Mutating a minibinder against the bacterial crossover junction endodeoxyribonuclease RuvC

Target sequence: MLVLGVDPGSNVTGYGLVEKKNHQLTCVHFGLIKPPAKAPFYQRIYHIFRGIEDIMAHYGPGEMAIEDIFYAKNVKSSLKLGHARGAILVAAAHRGIGVFEYSPLEIKKSVVGYGRAAKEQVRTMVRVILKLKEEPALDASDALAVAVCHLNWSRFATLTANPRHEGSRK

Starting binder sequence: DDEKEGNEEYIAFYMEEPLENPELLTKEEKKTLLQIAINLAEELKEEGYEELYKRAKKIEKRLKEIIAQ

The two are predicted to dock like this:
Amino acid sequence: MLVLGVDPGSNVTGYGLVEKKNHQLTCVHFGLIKPPAKAPFYQRIYHIFRGIEDIMAHYGPGEMAIEDIFYAKNVKSSLKLGHARGAILVAAAHRGIGVFEYSPLEIKKSVVGYGRAAKEQVRTMVRVILKLKEEPALDASDALAVAVCHLNWSRFATLTANPRHEGSRK
Amino acid sequence: DDEKEGNEEYIAFYMEEPLENPELLTKEEKKTLLQIAINLAEELKEEGYEELYKRAKKIEKRLKEIIAQ
């Protein structure tokens, strides 16, 4: 199963594609979407939508994993993040793929094994788990982390029939 | 139990398996795995997962030896 992880941002959006085969996680691709800094905000949001849509068209992921925004600390930043996130969600809906949301705590516990992990430990374990030969940019590493988290939850759901986290379904 | 199975898979695939070829790990990766083994062992002991605790402690000892080289 191929999963698209996304780390939303109005200035930089990170993405990562992780495939699960024979109980192994493999990084297929990762990168950044950088809207033009001087473009009007609505055009930057369109650029994010198009970027995510093009990635989904090219790689064909079955599901999207994205970090939950309930933990945002700054109201103005939260609104811009919400708009970027909305564009990403519309792209997933347009392609008919399911979206699964994870808290920072869930991501850290899944990737590092405990919830109070440092960000550097998460980045390091992304490299170890996926056997990366190069270090991804921070936003791409964060996107890969949420994809790994989702695939670990999928592993649990398969073994134990636990419900998946899917958008605002509940 | 779901948590035990998840912890066992984490230990097997993300800790024990990388240590089969420790020369492929950077110094930073070895140090990070050591800190994870220490923290995970503490949680496993508190949760009563004795077999997994012993595996995490073995990983901890092995990483200390590798880093000291």
């Amino acid at each position: 199963m191929l999963v698209l992880g996304v780390d939303p941002g109005s200035n930089v959006t990170g993405y990562g594609l992780v495939e699960k085969k024979n109980h192994q996680l493999t990084c297929v691709h990762f990168g950044l979407i950088k809207p033009p800094a001087k473009a009007p905000f609505y055009q930057r949001i369109y650029h994010i939508f198009r970027g995510i849509e093009d990635i989904m068209a090219h790689y064909g992921p079955g599901e999207m994993a994205i970090e939950d925004i309930f933990y945002a600390k700054n109201v103005k930043s939260s609104l811009k993040l919400g708009h970027a996130r909305g564009a990403i969600l519309v792209a997933a809906a347009h392609r008919g793929i399911g979206v699964f949301e994870y808290s920072p705590l869930e991501i850290k516990k899944s990737v590092v094994g405990y919830g109070r992990a440092a960000k550097e430990q998460v980045r390091t374990m992304v490299r170890v788990i996926l056997k990366l030969k190069e270090e991804p940019a921070l936003d791409a590493s964060d996107a890969l982390a949420v994809a790994v988290c989702h695939l670990n939850w999928s592993r649990f759901a398969t073994l134990t029939a636990n419900p998946r986290h899917e958008g605002s379904r509940k | 139990d779901d948590e035990k199975e998840g912890n066992e898979e984490y230990i097997a695939f993300y800790m024990e398996e990388p240590l089969e070829n420790p020369e492929l790990l950077t110094k930073e990766e070895k140090k990070t795995l050591l800190q994870i083994a220490i923290n995970l062992a503490e949680e496993l002991k508190e949760e009563g997962y004795e077999e997994l605790y012993k595996r995490a402690k073995k990983i901890e000892k092995r990483l200390k030896e590798i880093i000291a080289q």

All structures and binding effects described here were predicted by computation, and none was measured.

Variant 1. The predicted effect of D2M with N39W on binding, judged against the starting sequence, was neutral. On the binder's second helix, Asn39 had hydrogen-bonded to target Tyr114. Tryptophan gave up that bond but lay against target Gly113 and Tyr114, perhaps an even trade. Binder position 2 only grazed the target with either side chain. The starting design remained the parent sequence, the best so far and the basis for the next variant.

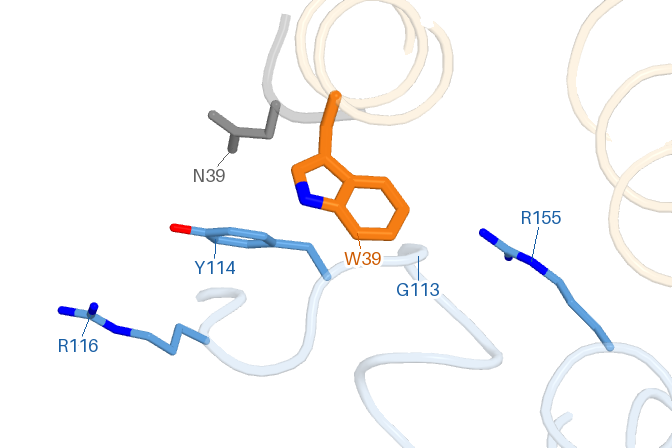
N39W beside target Gly113, Tyr114 and Arg116, with the old side chain gray, the new one orange and target residues blue. Dashes in these pictures mark polar contacts in a single prediction; the text counts only contacts that most of the models share.

Variant 2. When E17Y and I36M were made, predicted binding went down sharply. Binder Glu17 had been peripheral, whereas Ile36 had rested on the hydrophobic target residues Val112 and Met125. The variant could not be placed reliably, so its contacts were unknown. Flexible methionine may have fitted that patch less well than compact, branched isoleucine, but neither mutation was tested alone.

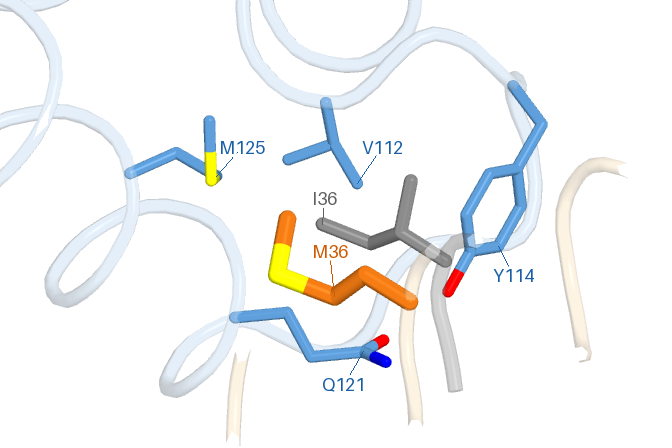
I36M with target Val112, Tyr114, Gln121 and Met125.

Variant 3. D2N probably made no difference to binding, according to the prediction. Binder Asp2 had brushed target Phe156, and the uncharged asparagine settled against target Thr160. This end of the first helix seemed to contribute little, and the mutation was not kept.

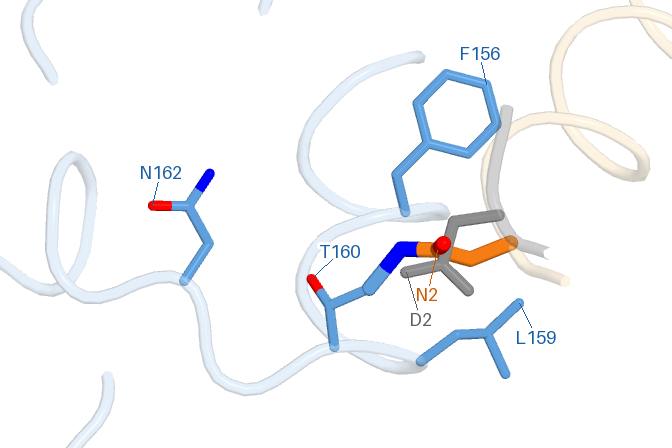
D2N near target Phe156, Leu159 and Thr160.

Variant 4. The bottom line on I36Y with N39S was much poorer predicted binding. The pair altered both the binder's Ile36 contact with target Val112 and Met125 and its Asn39 hydrogen bond to target Tyr114. No dependable bound structure emerged. Tyrosine may have been too bulky, serine too short, or both.

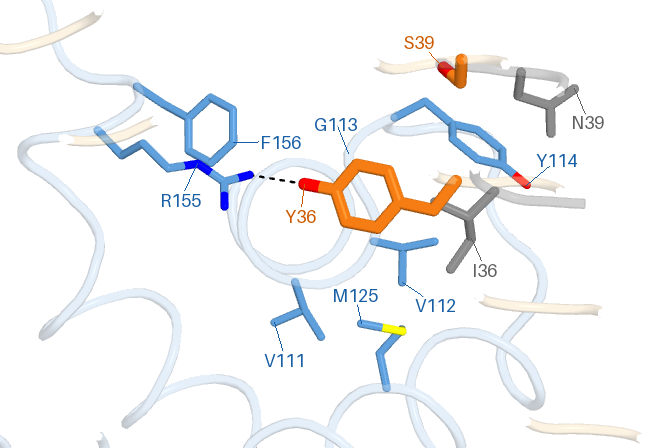
I36Y and N39S with target Val112, Gly113, Tyr114 and Met125.

Variant 5. For E28Y with T32Y, the computed effect on binding was strongly unfavorable. Binder Glu28 had formed a salt bridge with target Arg127 and a hydrogen bond with Thr124, despite the like charge of target Glu120 nearby. Binder Thr32 had sat against target Gln121 and Thr124. The variant's position was uncertain, leaving lost charge pairing and crowding by the rings as possible causes.

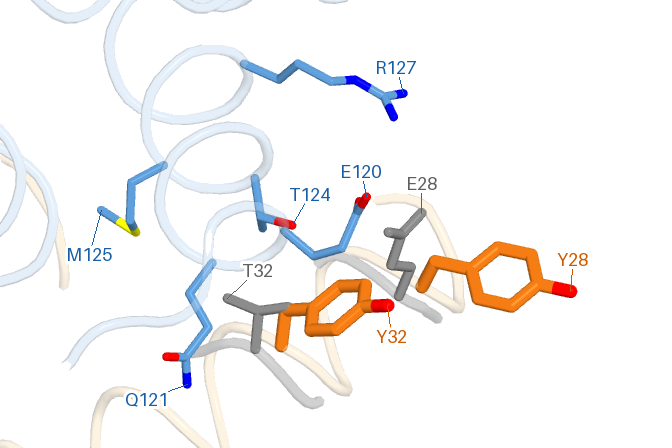
E28Y and T32Y with target Glu120, Gln121, Thr124 and Arg127.

Variant 6. The modelled effect of E29D with L33D, relative to the parent sequence, was a large reduction in binding. Binder Glu29 had paired with target Arg127, and binder Leu33 had touched target Met125. No trustworthy complex was obtained. Aspartate may have been too short for the salt bridge at 29, or costly to strip of water at 33.

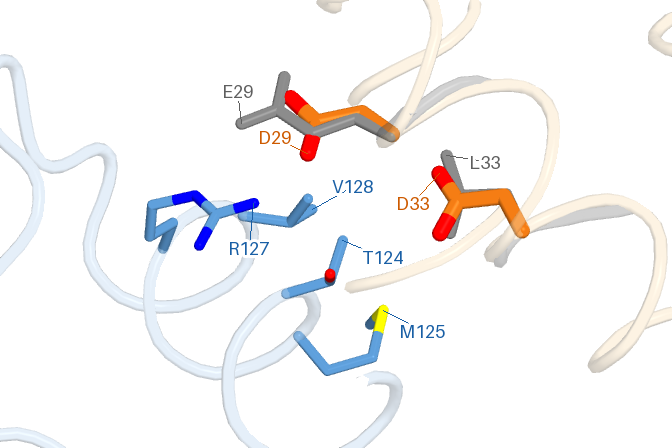
E29D and L33D laid onto the earlier design's pose, with target Thr124, Met125, Arg127 and Val128.

Variant 7. With Y14W and L33M in the binder, predicted binding went down. Binder Tyr14 had contacted target Ile129 and hydrogen-bonded to Asn152. Tryptophan kept target Ile129 and reached Leu25 but lost the bond, while binder Met33 only skimmed target Met125 and Val128. Either the missing bond or the looser packing could have been responsible.

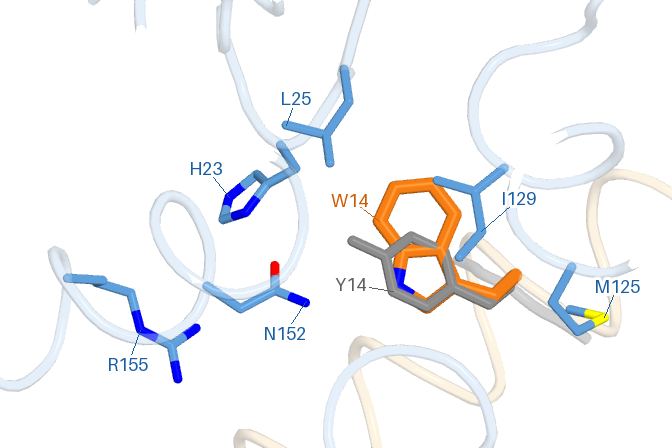
Y14W with target Leu25, Ile129 and Asn152.

Variant 8. Y10R was predicted to improve binding. Binder Tyr10 had hydrogen-bonded to the backbone of target Val111 and Val112. Arginine bonded to the backbone of target Lys109, Ser110 and Val112, near a helix end, where exposed carbonyl oxygens generally suit a positive hydrogen-bond donor. Elsewhere, target Met125 exchanged binder Leu33 for Tyr14 and Met15, and binder Glu42 gained a salt bridge to target Arg116. This variant became the parent sequence.

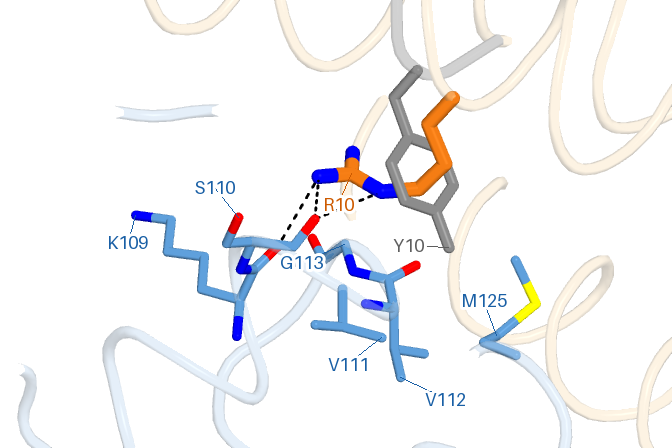
Y10R with target Lys109, Ser110, Val111, Val112 and Gly113.

Variant 9. The net result of E17Q with I36F was far poorer predicted binding. In the parent sequence, Glu17 had formed a salt bridge with target Lys131, and Ile36 had nestled among target Val112, Gln121 and Met125. Glutamine removed the charge, and the phenyl ring may have overfilled the site, although no reliable placement was available to show this.

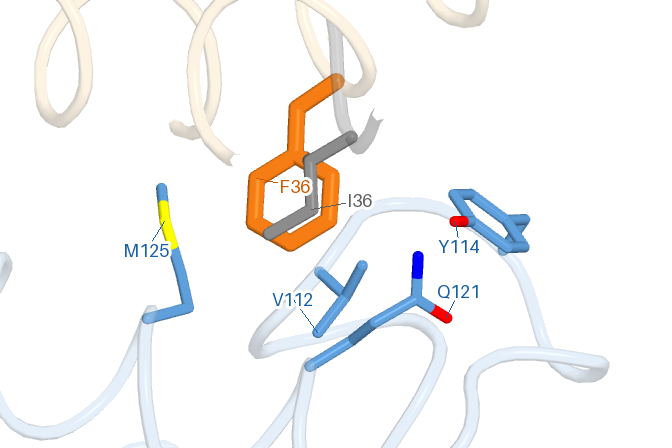
I36F with target Val112, Tyr114, Gln121 and Met125.

Variant 10. For N7D with L44A, the computed effect on binding was favorable. Neither original binder residue had held a steady target contact. Afterwards Ala44 still had none, and Asp7 only brushed target Phe156. Binder Arg10 lost its bond to target Lys109 and came against Asn152, while binder Glu9 lost its salt bridge to target Arg155. These contacts did not explain the gain. Both mutations were carried forward.

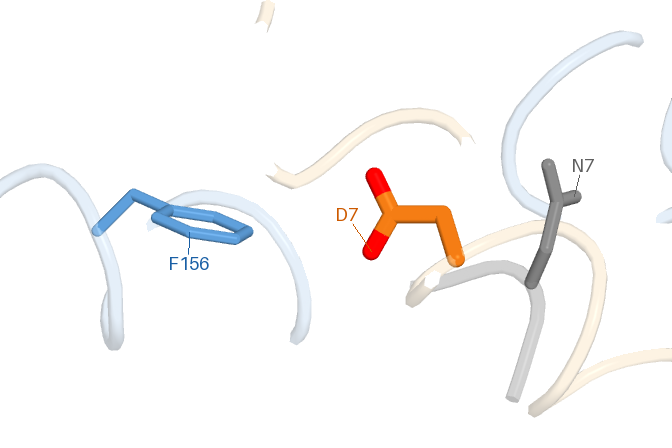
N7D beside target Phe156.

Variant 11. The predicted effect of I11N with E17Q, judged against the new parent sequence, was neutral. Binder Ile11 had leaned on target Val111 and Val112, whereas asparagine hydrogen-bonded to the backbone of target Lys109 and touched Gly113. Binder Gln17 lost the salt bridge to target Lys131. The changes may have cancelled, or both may have mattered little, which would point to I36F as the problem in variant 9. Neither was kept.

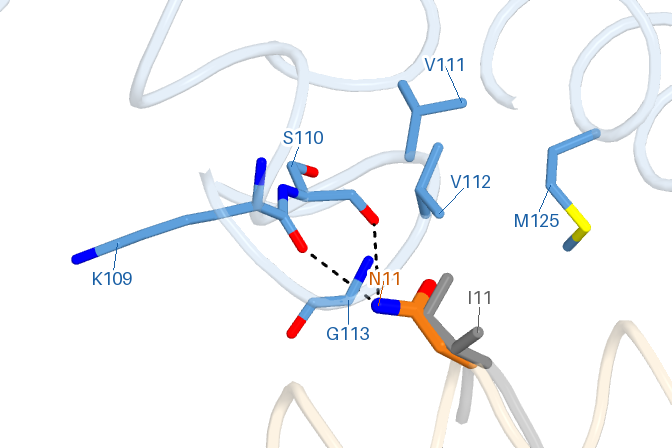
I11N with target Lys109, Val111, Val112 and Gly113.

Variant 12. When E3F and R10K were introduced, predicted binding stayed put. Binder Phe3 reached target Gly113, where glutamate had made no lasting contact. Binder Arg10 had lain against target Asn152, close to the like-charged Arg155; lysine lost that packing and sat near target Lys20. Lysine appeared tolerable, unless the phenylalanine masked a cost. The parent sequence was unchanged.

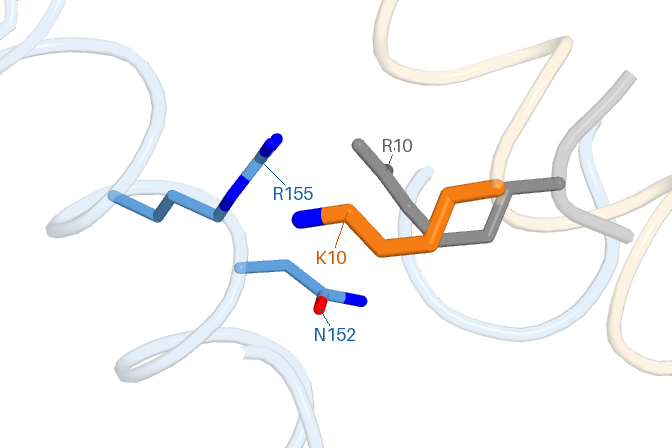
R10K with target Asn152 and Arg155.

Variant 13. D7L with E29I was predicted to impair binding severely. Binder Asp7 had scarcely met target Phe156, but binder Glu29 had lain along target Thr124 and Arg127 and paired with the arginine's charge. The variant had no well-defined bound arrangement. Losing the salt bridge seemed the likelier cause, in keeping with variant 6, though D7L could have contributed.

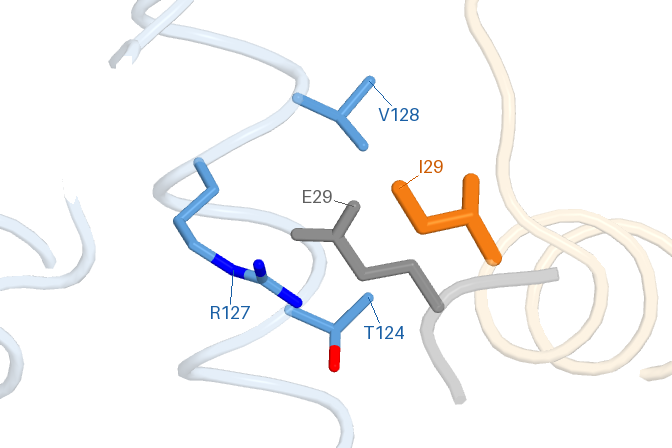
E29I with target Thr124, Arg127 and Val128.

Variant 14. The bottom line on R10V was poorer predicted binding. Where binder Arg10 had rested on target Asn152, valine hardly reached Asn152 or Arg155. Removing a positive charge near target Arg155 therefore brought no net benefit. Together with the tyrosine and lysine results, this suggested a preference for a long, flexible, basic side chain.

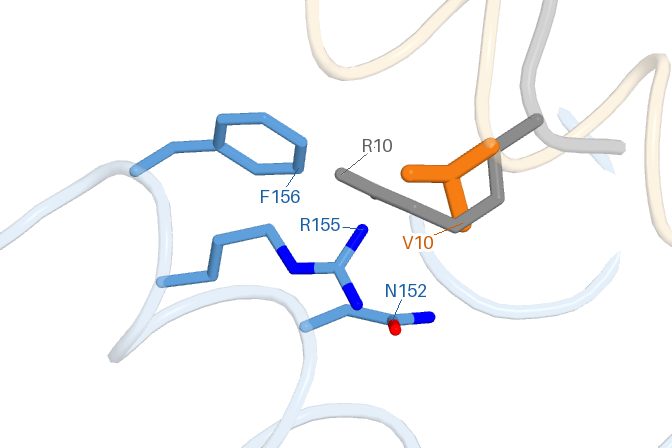
R10V with target Asn152, Arg155 and Phe156.

Variant 15. For M15V with L33N, the modelled effect on binding was strongly unfavorable. Binder Met15 had covered target Met125, and binder Leu33 had covered target Thr124 and Val128. The variant could not be positioned with confidence. Shortening one side chain and making the other polar plausibly weakened the hydrophobic face shared by the two binder helices.

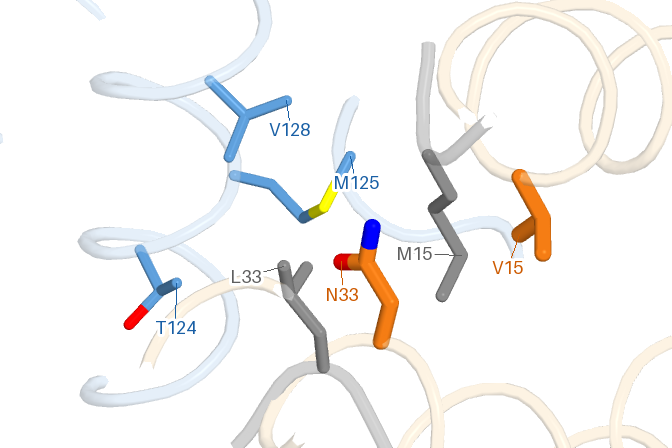
M15V and L33N with target Thr124, Met125 and Val128.

Variant 16. The effect of Y14L, compared with the parent sequence, was a reduction in predicted binding. Both tyrosine and leucine contacted target Ile129, so the contact partner alone did not explain the loss. The broad aromatic ring may have covered this surface better than a smaller aliphatic group.

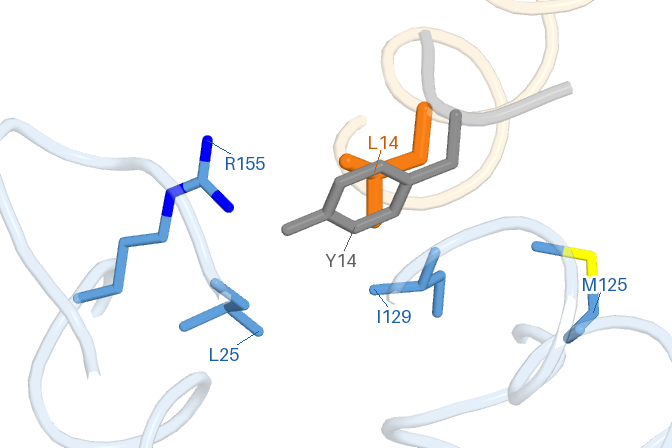
Y14L with target Leu25, Met125 and Ile129.

Variant 17. Once E3Q and Y14D were made, predicted binding fell steeply. Binder position 3 had no stable target contact before or after, while Asp14 still sat against target Ile129. A carboxylate on this hydrophobic surface was the more plausible cause, and would fit the milder loss with leucine, although Y14D was not tested alone.

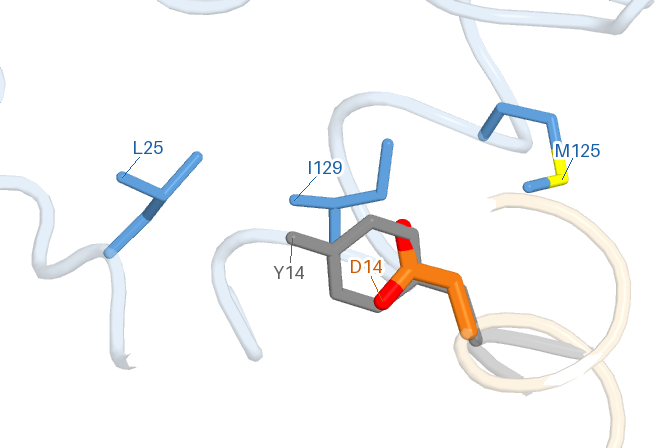
Y14D with target Leu25, Met125 and Ile129.

Variant 18. I36L with L40R was predicted to weaken binding greatly. Binder Ile36 had fitted against target Val112, Gln121 and Met125, and binder Leu40 against target Gly113. The new contacts could not be established. Leucine's different branching may have spoiled the fit at 36, or a long, charged arginine may have been unwelcome beside the target loop bearing Arg116.

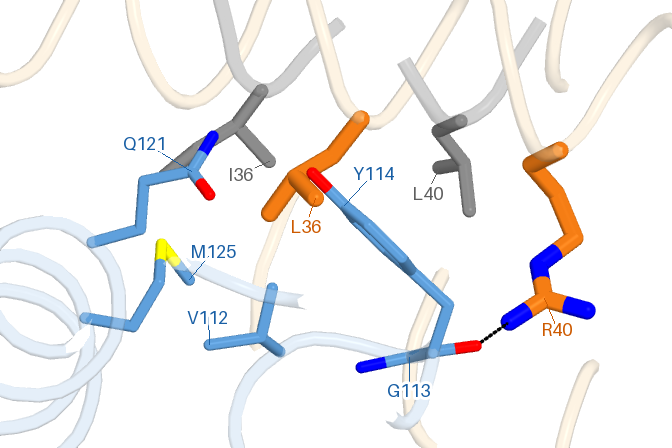
I36L and L40R with target Val112, Gly113, Tyr114, Gln121 and Met125.

Variant 19. The net result of I11A with Q35E was improved predicted binding. Binder Ile11 had pressed on target Val111 and Val112, whereas alanine only grazed Val112, Gly113 and Met125. Binder position 35 stayed marginal, lightly touching target Gln121 and now Tyr114, and binder Asp7 gained contact with target Lys109. A smaller residue at 11 may have let the first helix settle better, but the two effects were not separated. Both mutations were kept.

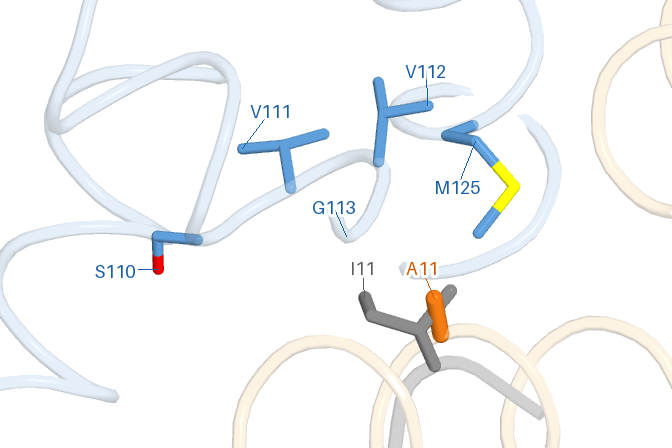
I11A with target Val111, Val112, Gly113 and Met125.

Variant 19 was the best design overall. It carried N7D, Y10R, I11A, Q35E and L44A, and was predicted to bind far better than the starting design.

Final binder sequence: DDEKEGDEERAAFYMEEPLENPELLTKEEKKTLLEIAINLAEEAKEEGYEELYKRAKKIEKRLKEIIAQ

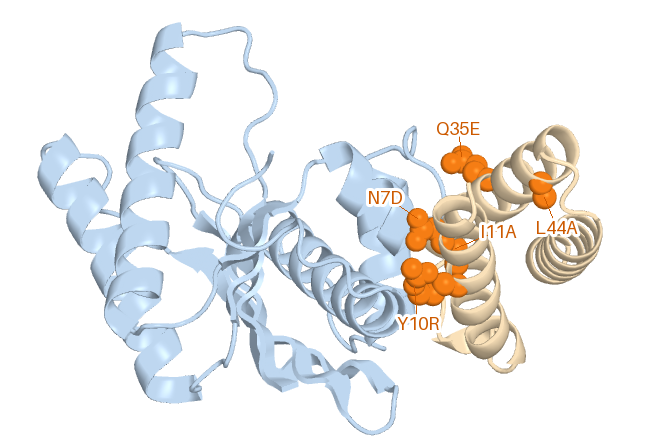
The whole final complex, with the target pale blue, the binder pale orange and the side chains that differ from the start as orange spheres.

The predictions favored a binder with a closely fitted hydrophobic center. In the confidently modelled final interface, binder Ile36 and Met15 met target Met125, binder Thr32 and Leu33 lay along the target helix around Thr124, and binder Leu40 covered target Gly113 and Tyr114. Tyrosine was the best residue tried at binder position 14, against target Ile129. Polar contacts surrounded this center: binder Glu29, Glu17 and Glu43 paired with target Arg127, Lys131 and Arg116, respectively, and binder Asn39 hydrogen-bonded to target Tyr114. Glutamate at 29 appeared worth preserving, whereas the bonds from 17 and 39 could be lost in neutral variants.

Single mutations supported arginine at binder position 10 and tyrosine at 14; the other preferences rested on paired changes. The predictions disfavored variants that reshaped Ile36, put bulky rings at 28 and 32, placed polar residues at 33 or aspartate at 14, or replaced Glu29. They favored leaving the center intact and adjusting its edges, with a long basic side chain at 10 and, as pairs, Asp7 with Ala44 and Ala11 with Glu35.